Engineer: The target is a putative quinol monooxygenase from unclassified Bradyrhizobium, with this sequence: MPEDLDPNYGDERMTTKRPLRRCAVIAVLMSINLMGIQKAVAAYQAPINDTGVRVVAVLKAKPGLEDDTKKALLSVAQESRQEDGCVRYEINQPADDPSVFVFYEVWRSRADLNAHFEKPYFKAVADRLGALLVQPADLKILEPVRP
The starting binder is a nanobody, numbered straight along its chain: QVQLQESGGGLVMTGGSLRLSCAVSGRYSVFGDTAWFRQAPGKEREFVSGMSSIDGKTYSADSVKDRFTISRDKTKNTVYLQMNSLKPEDTAVYYCAAVRYPRGFFSPDPKDFDYWGQGTQVTVSS

Co-folded model of the target and the binder:
Amino acid sequence: MPEDLDPNYGDERMTTKRPLRRCAVIAVLMSINLMGIQKAVAAYQAPINDTGVRVVAVLKAKPGLEDDTKKALLSVAQESRQEDGCVRYEINQPADDPSVFVFYEVWRSRADLNAHFEKPYFKAVADRLGALLVQPADLKILEPVRP
Amino acid sequence: QVQLQESGGGLVMTGGSLRLSCAVSGRYSVFGDTAWFRQAPGKEREFVSGMSSIDGKTYSADSVKDRFTISRDKTKNTVYLQMNSLKPEDTAVYYCAAVRYPRGFFSPDPKDFDYWGQGTQVTVSS
Repeated sequence: MPEDLDPNYGDERMTTKRPLRRCAVIAVLMSINLMGIQKAVAAYQAPINDTGVRVVAVLKAKPGLEDDTKKALLSVAQESRQEDGCVRYEINQPADDPSVFVFYEVWRSRADLNAHFEKPYFKAVADRLGALLVQPADLKILEPVRP
Repeated sequence: QVQLQESGGGLVMTGGSLRLSCAVSGRYSVFGDTAWFRQAPGKEREFVSGMSSIDGKTYSADSVKDRFTISRDKTKNTVYLQMNSLKPEDTAVYYCAAVRYPRGFFSPDPKDFDYWGQGTQVTVSS
């Protein structure tokens, strides 16, 4: 396999936890109870997974095919959300344009995203969508904007 | 169905430049990786340069990496190969190829490409 595969593949598994950390009063008193409290606070913090593979796509249905497109896309979303590697799968629309569908997806890893692309249900909907959209969609991997 | 049509080939002098175009047409909703391959007489088809559909990263064979650049114009659905500093050993039929569906990694193996154009001849004269 080529060495120039996506260099971000391993990085998408990184955990970016920032647990609530310290109370000076707690540090003075008892370490066992303080660790239990900090673990509980960390468990309540379920941040958006910054190590996942983030994907966006914008699709525009042909005039008159908005409902057919919506039905096809909802069926893909239902199946996609059941995959073990799917962390988030959202389909949204601009408030003023029902012909446009915006996907935001988070996958656990690049390998899990690739497994998703190999699913028969994904390929079947992708083939059908060719007749429903005004132009091909582009799927893009997103990276967070860094300071 | 996806169709690929190459253009821009021809005769060019050693040291010259040429830009190949690959027009992508047909009925499709998403598009996979694209690449250029070439085949000289009596040789196997070999990878030249490619682009990942999902992150836009480009890949090139070592023999061309400093001279050839792949790019894409999404508004025209066209993939380009800019070839600079051409040499006689670049003489070949150049093919555009595409993968039907998105993939999570790029492969330069011609067996992994689903669609192929008819090819365009590039001849580099001394």
All structures and outcomes here are computed, not measured, so any effect on binding is a prediction and may be wrong. The first mutant is Y101S, in the third binding loop, CDR3. How does it compare with the starting design?

Analyst: It is expected to be a far weaker binder, so the starting design remains the working design. There, the binder's Tyr101 packs against the target's Lys123, Ala126 and Asp127 and hydrogen-bonds to Asp127. With Ser101, the model can't settle on a reliable placement at this spot. Serine is polar but small, and probably can't fill the space the tyrosine ring occupied.

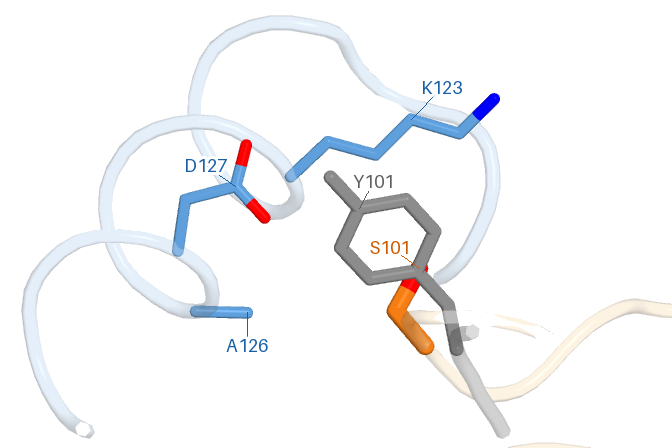
Close-up of Y101S, with the old side chain in gray, the new one in orange and the target's Lys123, Ala126 and Asp127 in blue. Only one of the repeated predictions is pictured each time, with dashes for its possible hydrogen bonds; the discussion ignores those that don't recur across predictions.

Engineer: What about F106P, further along CDR3?

Analyst: This one scores far below the working design, which stays in place. The contacts don't explain why: Phe106 has no steady contact with the target to lose, and Pro106 has no dependable position in the model. Proline is unusually rigid, so it may disturb the loop's shape, but that is only an inference.

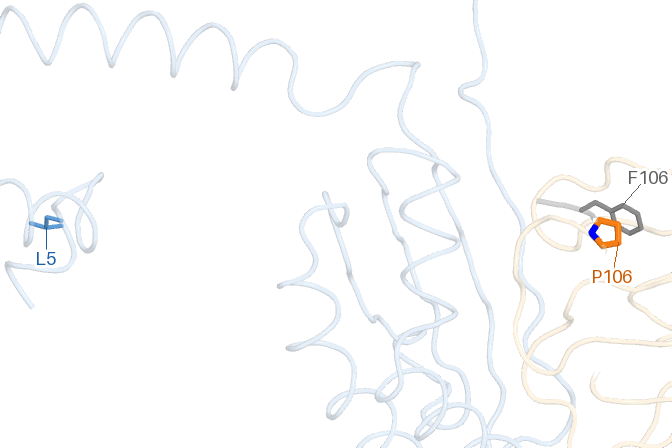
Close-up of F106P, with the target's Leu5 drawn.

Engineer: Now two changes together, Y28L/F105Y. Position 28 is in CDR1 and 105 is in CDR3.

Analyst: The double mutant is a better predicted binder, and it becomes the working design. Leu28 still packs on the target's Pro136, as Tyr28 did, while Tyr105 only grazes Asn114, where Phe105 had packed. The gains lie nearby in CDR1: Ser29 now packs on Ala126, and Phe31 packs on Pro136 and forms a backbone-to-backbone hydrogen bond with Ala137. Ile54 loses its packing on Arg110. Leucine suits a greasy neighbor like proline, but the two changes came together, so neither can take the credit.

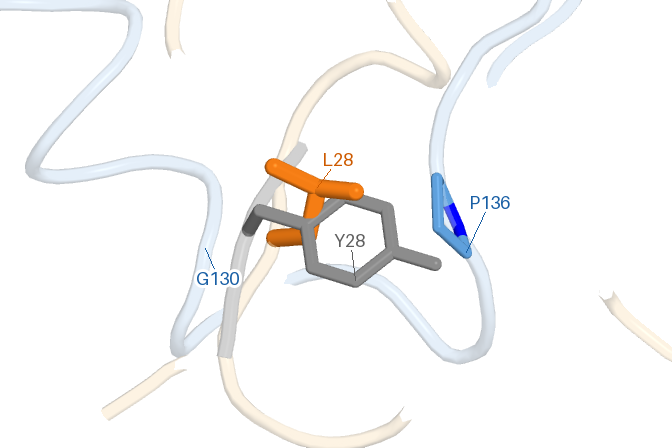
Close-up of Y28L, with the target's Gly130 and Pro136 drawn.

Engineer: From that design, what does Y101G/Y105D do, with both changes in CDR3?

Analyst: It is expected to hurt badly, and the working design is kept. Tyr101 had its packing on Lys123, Ala126 and Asp127 plus the hydrogen bond to Asp127; Tyr105 had only its light touch on Asn114. Neither Gly101 nor Asp105 is placed with any certainty. Glycine has no side chain to replace the lost ring, which is a likely part of the problem, though the pair can't be separated here.

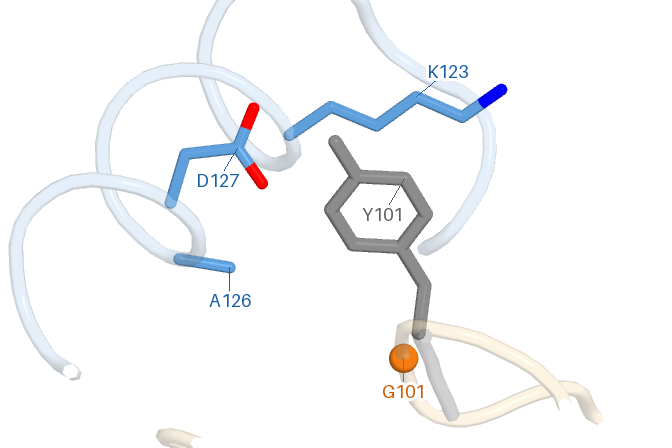
Close-up of Y101G, with the target's Lys123, Ala126 and Asp127 drawn.

Engineer: Next door in CDR3, how does P102I fare?

Analyst: Far worse: the mutant is a much poorer predicted binder and is dropped. Pro102 packs on the target's Phe117 and Phe122, whereas Ile102 keeps only Phe117. Ile54 picks up packing on Phe117, but Val30 loses Leu139, Phe31 loses its backbone bond with Ala137, and Lys74 no longer packs on Asp138. Isoleucine is greasy too, so the trouble may be its different size and shape rather than its polarity.

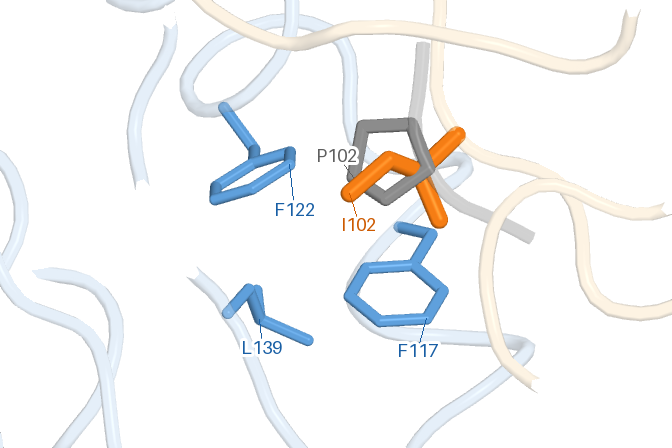
Close-up of P102I, with the target's Phe117, Phe122 and Leu139 drawn.

Engineer: And a longer, more flexible side chain at the same place, P102M?

Analyst: That also scores far below the working design, which doesn't change. Met102 packs on Phe117 and reaches Leu139, but gives up Phe122. Ile54 gains Phe117 yet loses its backbone bond with Ile141, while Val30 loses Leu139 and Phe31 its backbone bond with Ala137. As with isoleucine, a greasy replacement seems not to be enough if it disturbs its surroundings.

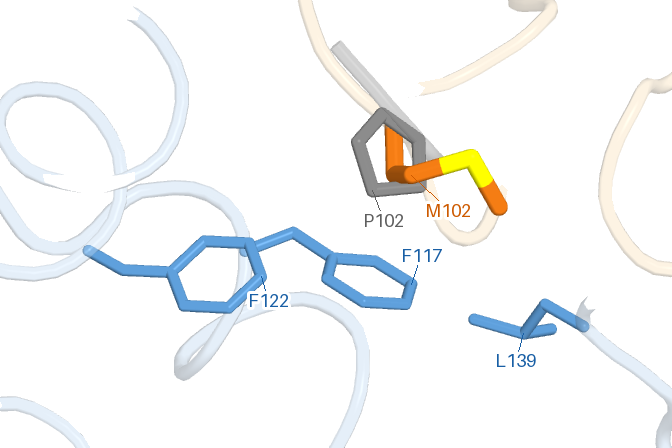
Close-up of P102M, with the target's Phe117, Phe122 and Leu139 drawn.

Engineer: Back in CDR1, what happens with T34V?

Analyst: The change is expected to help, and the mutant becomes the working design. Neither Thr34 nor Val34 holds a steady contact with the target, so any benefit must be indirect. Around it, the Ser29 side chain gains a hydrogen bond to the backbone of Gly130 but loses packing on Ala126, Val30 shifts its packing from Leu139 to Ala137, and Tyr105 now packs on Arg110. Those shifts accompany the gain without proving its cause.

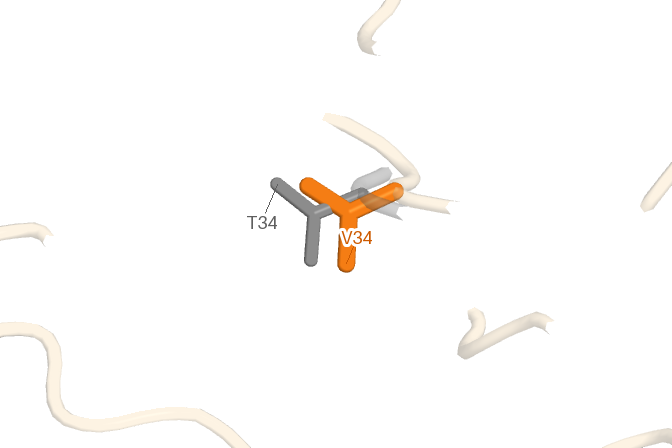
Close-up of T34V, where no target residue is close enough to be drawn.

Engineer: I54E puts a negative charge in CDR2. What is the outcome?

Analyst: A far weaker binder is expected, so Ile54 stays. It packs on the target's Leu139 and Ile141 and shares a backbone-to-backbone hydrogen bond with Ile141. Glu54 can't be positioned reliably. A charged side chain is a poor match for those two greasy residues, which probably accounts for much of the loss.

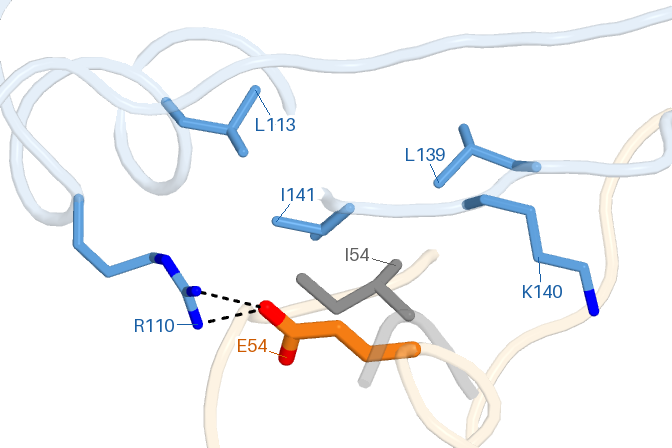
Close-up of I54E, with the target's Arg110, Leu113, Leu139, Lys140 and Ile141 drawn.

Engineer: Then V30W/R103F, which adds one aromatic ring in CDR1 and another in CDR3?

Analyst: The pair scores far below the working design and isn't carried forward. Val30 packs on the target's Ala137, and Arg103 makes only slight contact with Asn114 and Phe117. In the mutant, neither new ring has a trustworthy position. Tryptophan is much larger than valine and may not fit beside Ala137, but the data don't show which change does the damage.

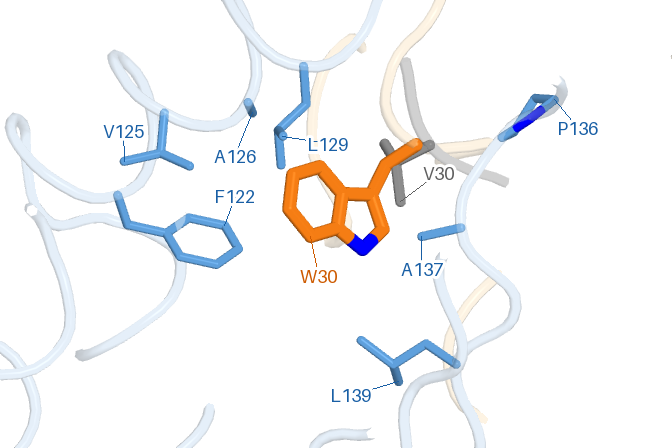
Close-up of V30W, with the target's Phe122, Val125, Ala126, Leu129, Pro136, Ala137 and Leu139 drawn.

Engineer: How about R100Q/Y101T, two neighbors in CDR3?

Analyst: It is a far poorer predicted binder, and the working design holds. Arg100 forms a salt bridge with the target's Asp127, the same residue that Tyr101 packs against and hydrogen-bonds to. The model places neither Gln100 nor Thr101 with confidence. Glutamine has no charge to offer Asp127, and threonine is much smaller than tyrosine, so both changes could contribute.

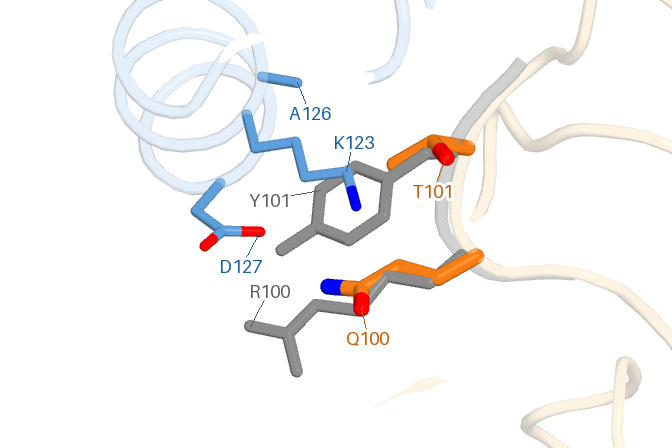
Close-up of Y101T and R100Q, laid onto the earlier design's pose, with the target's Lys123, Ala126 and Asp127 drawn.

Engineer: Take position 101 alone, with a side chain that can still hydrogen-bond: Y101Q.

Analyst: Even so, the change is expected to hurt a great deal, and Tyr101 is retained. Its contacts with Lys123, Ala126 and Asp127 give way to a glutamine with no settled place. Glutamine can hydrogen-bond but has no aromatic ring, which suggests that polarity alone doesn't do tyrosine's job.

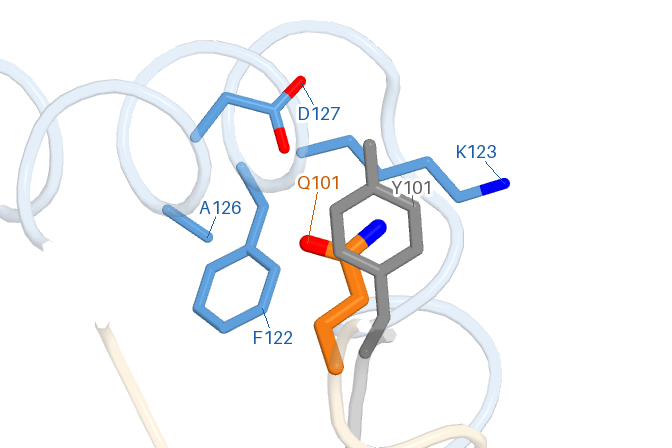
Close-up of Y101Q, with the target's Phe122, Lys123, Ala126 and Asp127 drawn.

Engineer: And position 100 alone, as R100F?

Analyst: The mutant is expected to be a far weaker binder, leaving the working design as it was. Arg100's salt bridge with Asp127 is gone, and Phe100 has no dependable pose. The likeliest reason is charge: phenylalanine brings bulk but nothing to pair with the negative Asp127.

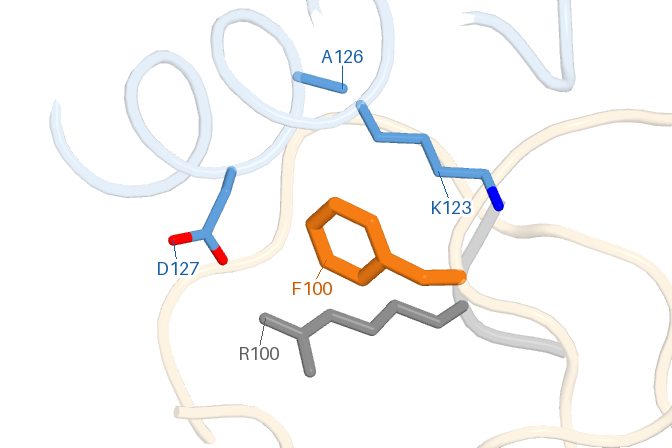
Close-up of R100F, with the target's Lys123, Ala126 and Asp127 drawn.

Engineer: What does S29M/R100N do, across CDR1 and CDR3?

Analyst: It scores far below the working design and is set aside. Met29 packs on Phe122, Ala126 and Leu129 and keeps the backbone bond with Ala137, but the serine side chain's hydrogen bonds to the backbones of Ala126 and Gly130 are lost. Asn100 merely brushes Ala126 in place of the salt bridge with Asp127. Val30 and Phe31 also lose contacts with Ala137, and Phe31 its packing on Asp138. Extra greasy contact at 29 doesn't make up for all this, though the two changes can't be judged apart.

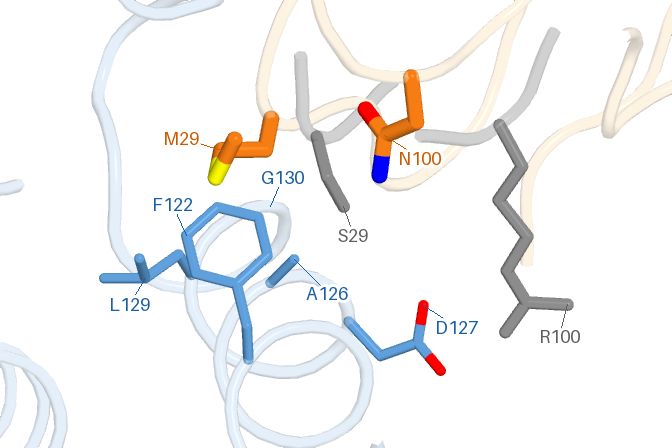
Close-up of S29M and R100N, with the target's Phe122, Ala126, Asp127, Leu129 and Gly130 drawn.

Engineer: Now a very small change in CDR3, G104A.

Analyst: This is a better predicted binder and the new working design. The backbone of residue 104 keeps its hydrogen bonds to Arg110 and Asn114, while the added methyl group packs on Leu113 and Asn114. Elsewhere, the backbone of Ser53 gains a hydrogen bond to Lys140. Alanine is probably just large enough to add contact without disturbing what glycine already had.

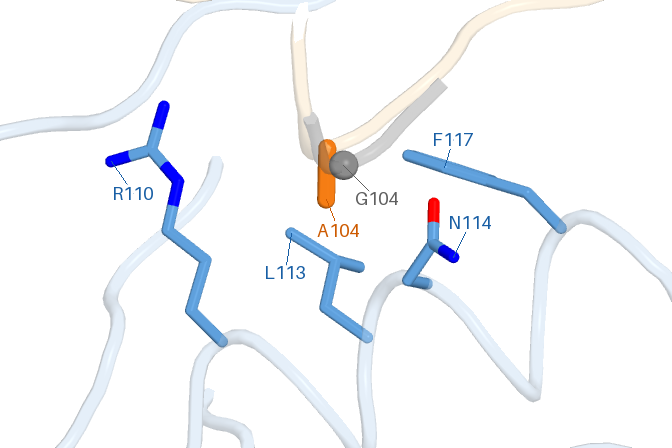
Close-up of G104A, with the target's Arg110, Leu113, Asn114 and Phe117 drawn.

Engineer: On that background, what about Y101D?

Analyst: Once more the mutant is expected to bind far more weakly, and it is rejected. Tyrosine's packing and its bond to Asp127 disappear, and Asp101 has no reliable placement. Aspartate lacks the ring, and its negative charge would probably be unwelcome near the target's own Asp127.

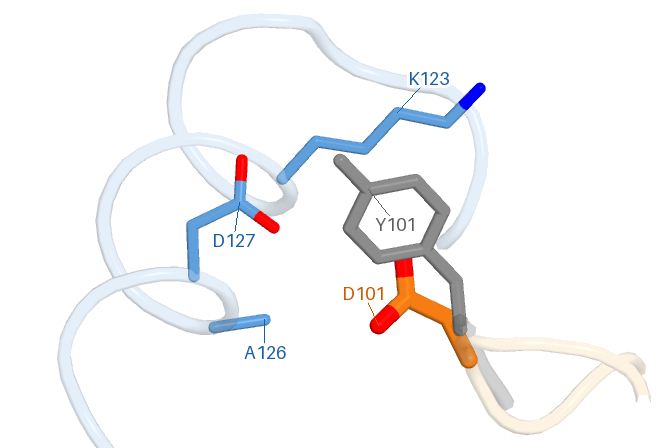
Close-up of Y101D, laid onto the earlier design's pose, with the target's Lys123, Ala126 and Asp127 drawn.

Engineer: A greasy side chain instead, Y101I?

Analyst: It too scores far below the working design, which is unchanged. Ile101 is placed, but it packs only on Lys123, losing Ala126 and both contacts with Asp127. Arg100 also ends up close to Lys123, and the two carry like charges. Isoleucine can neither hydrogen-bond through its side chain nor offer a ring, so it probably replaces too little of tyrosine.

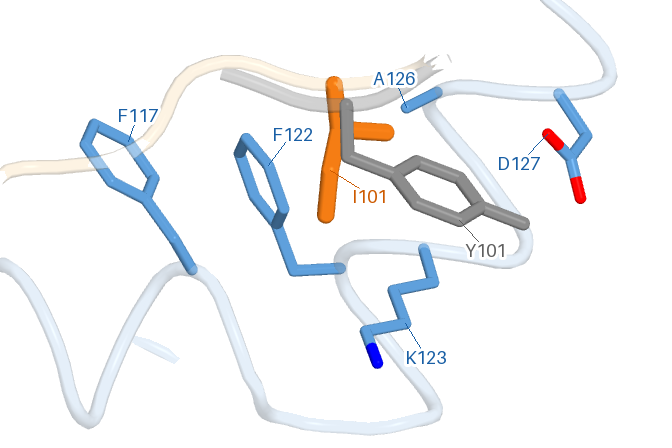
Close-up of Y101I, with the target's Phe117, Phe122, Lys123, Ala126 and Asp127 drawn.

Engineer: And Y101W/P102I, which keeps an aromatic ring at 101?

Analyst: The double mutant is a far poorer predicted binder, so the working design stands. Trp101 packs only on Ala126, without Lys123 or Asp127. Ile102 does pack on Phe117, Phe122 and Leu139, yet the backbone of Ala104 loses its bond to Asn114. Tryptophan is bulkier than tyrosine and may not fit the same space, though P102I alone was also predicted to hurt.

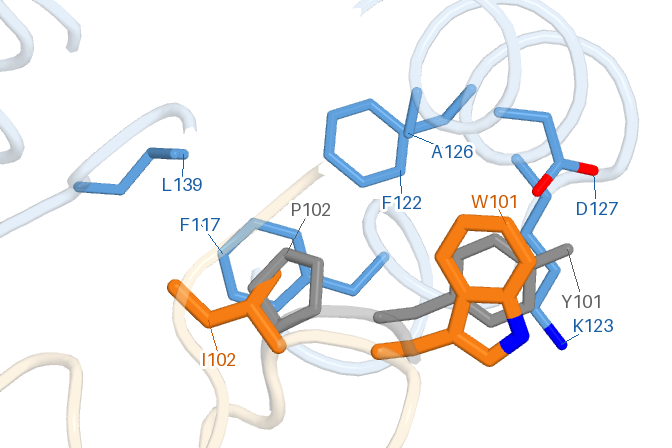
Close-up of Y101W and P102I, with the target's Phe117, Phe122, Lys123, Ala126, Asp127 and Leu139 drawn.

Engineer: Where does that leave the best design?

Analyst: It is the starting nanobody with Y28L, F105Y, T34V and G104A, and it is expected to be a far stronger binder than the start: QVQLQESGGGLVMTGGSLRLSCAVSGRLSVFGDVAWFRQAPGKEREFVSGMSSIDGKTYSADSVKDRFTISRDKTKNTVYLQMNSLKPEDTAVYYCAAVRYPRAYFSPDPKDFDYWGQGTQVTVSS

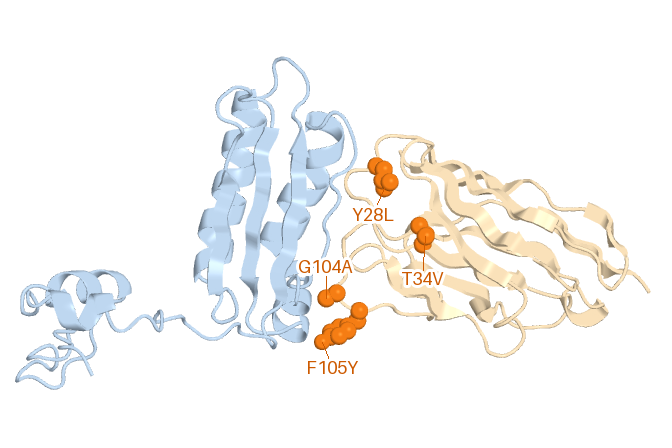
The whole final complex, with the target in pale blue, the binder in pale orange and the side chains that differ from the start as orange spheres.

Engineer: So what does this target want from a binder?

Analyst: The predictions favor keeping Tyr101 above all. Small, polar, acidic, greasy and larger aromatic replacements all fell far short, so it seems to need the ring, the size and the hydrogen bond to Asp127 together. Beside it, keep Pro102 against Phe117 and Phe122; isoleucine and methionine both failed there. A positive charge at 100 is also favored, since R100F alone did badly, although the final model no longer shows a steady salt bridge to Asp127.

Position 54 calls for a greasy side chain near Ile141, not an acidic one. At 104, alanine adds useful contact while the backbone bonds remain. Valine at 34 is favored for reasons the contacts don't reveal, and proline at 106 is best avoided.

Some lessons are less certain. Leu28 and Tyr105 were only tested together, and the cases against Met29 and Trp30 each rest on a paired change. Asp55 and Lys74 form salt bridges with the target's Arg110 and Asp138 in the final model; neither was varied, but keeping those charges looks sensible.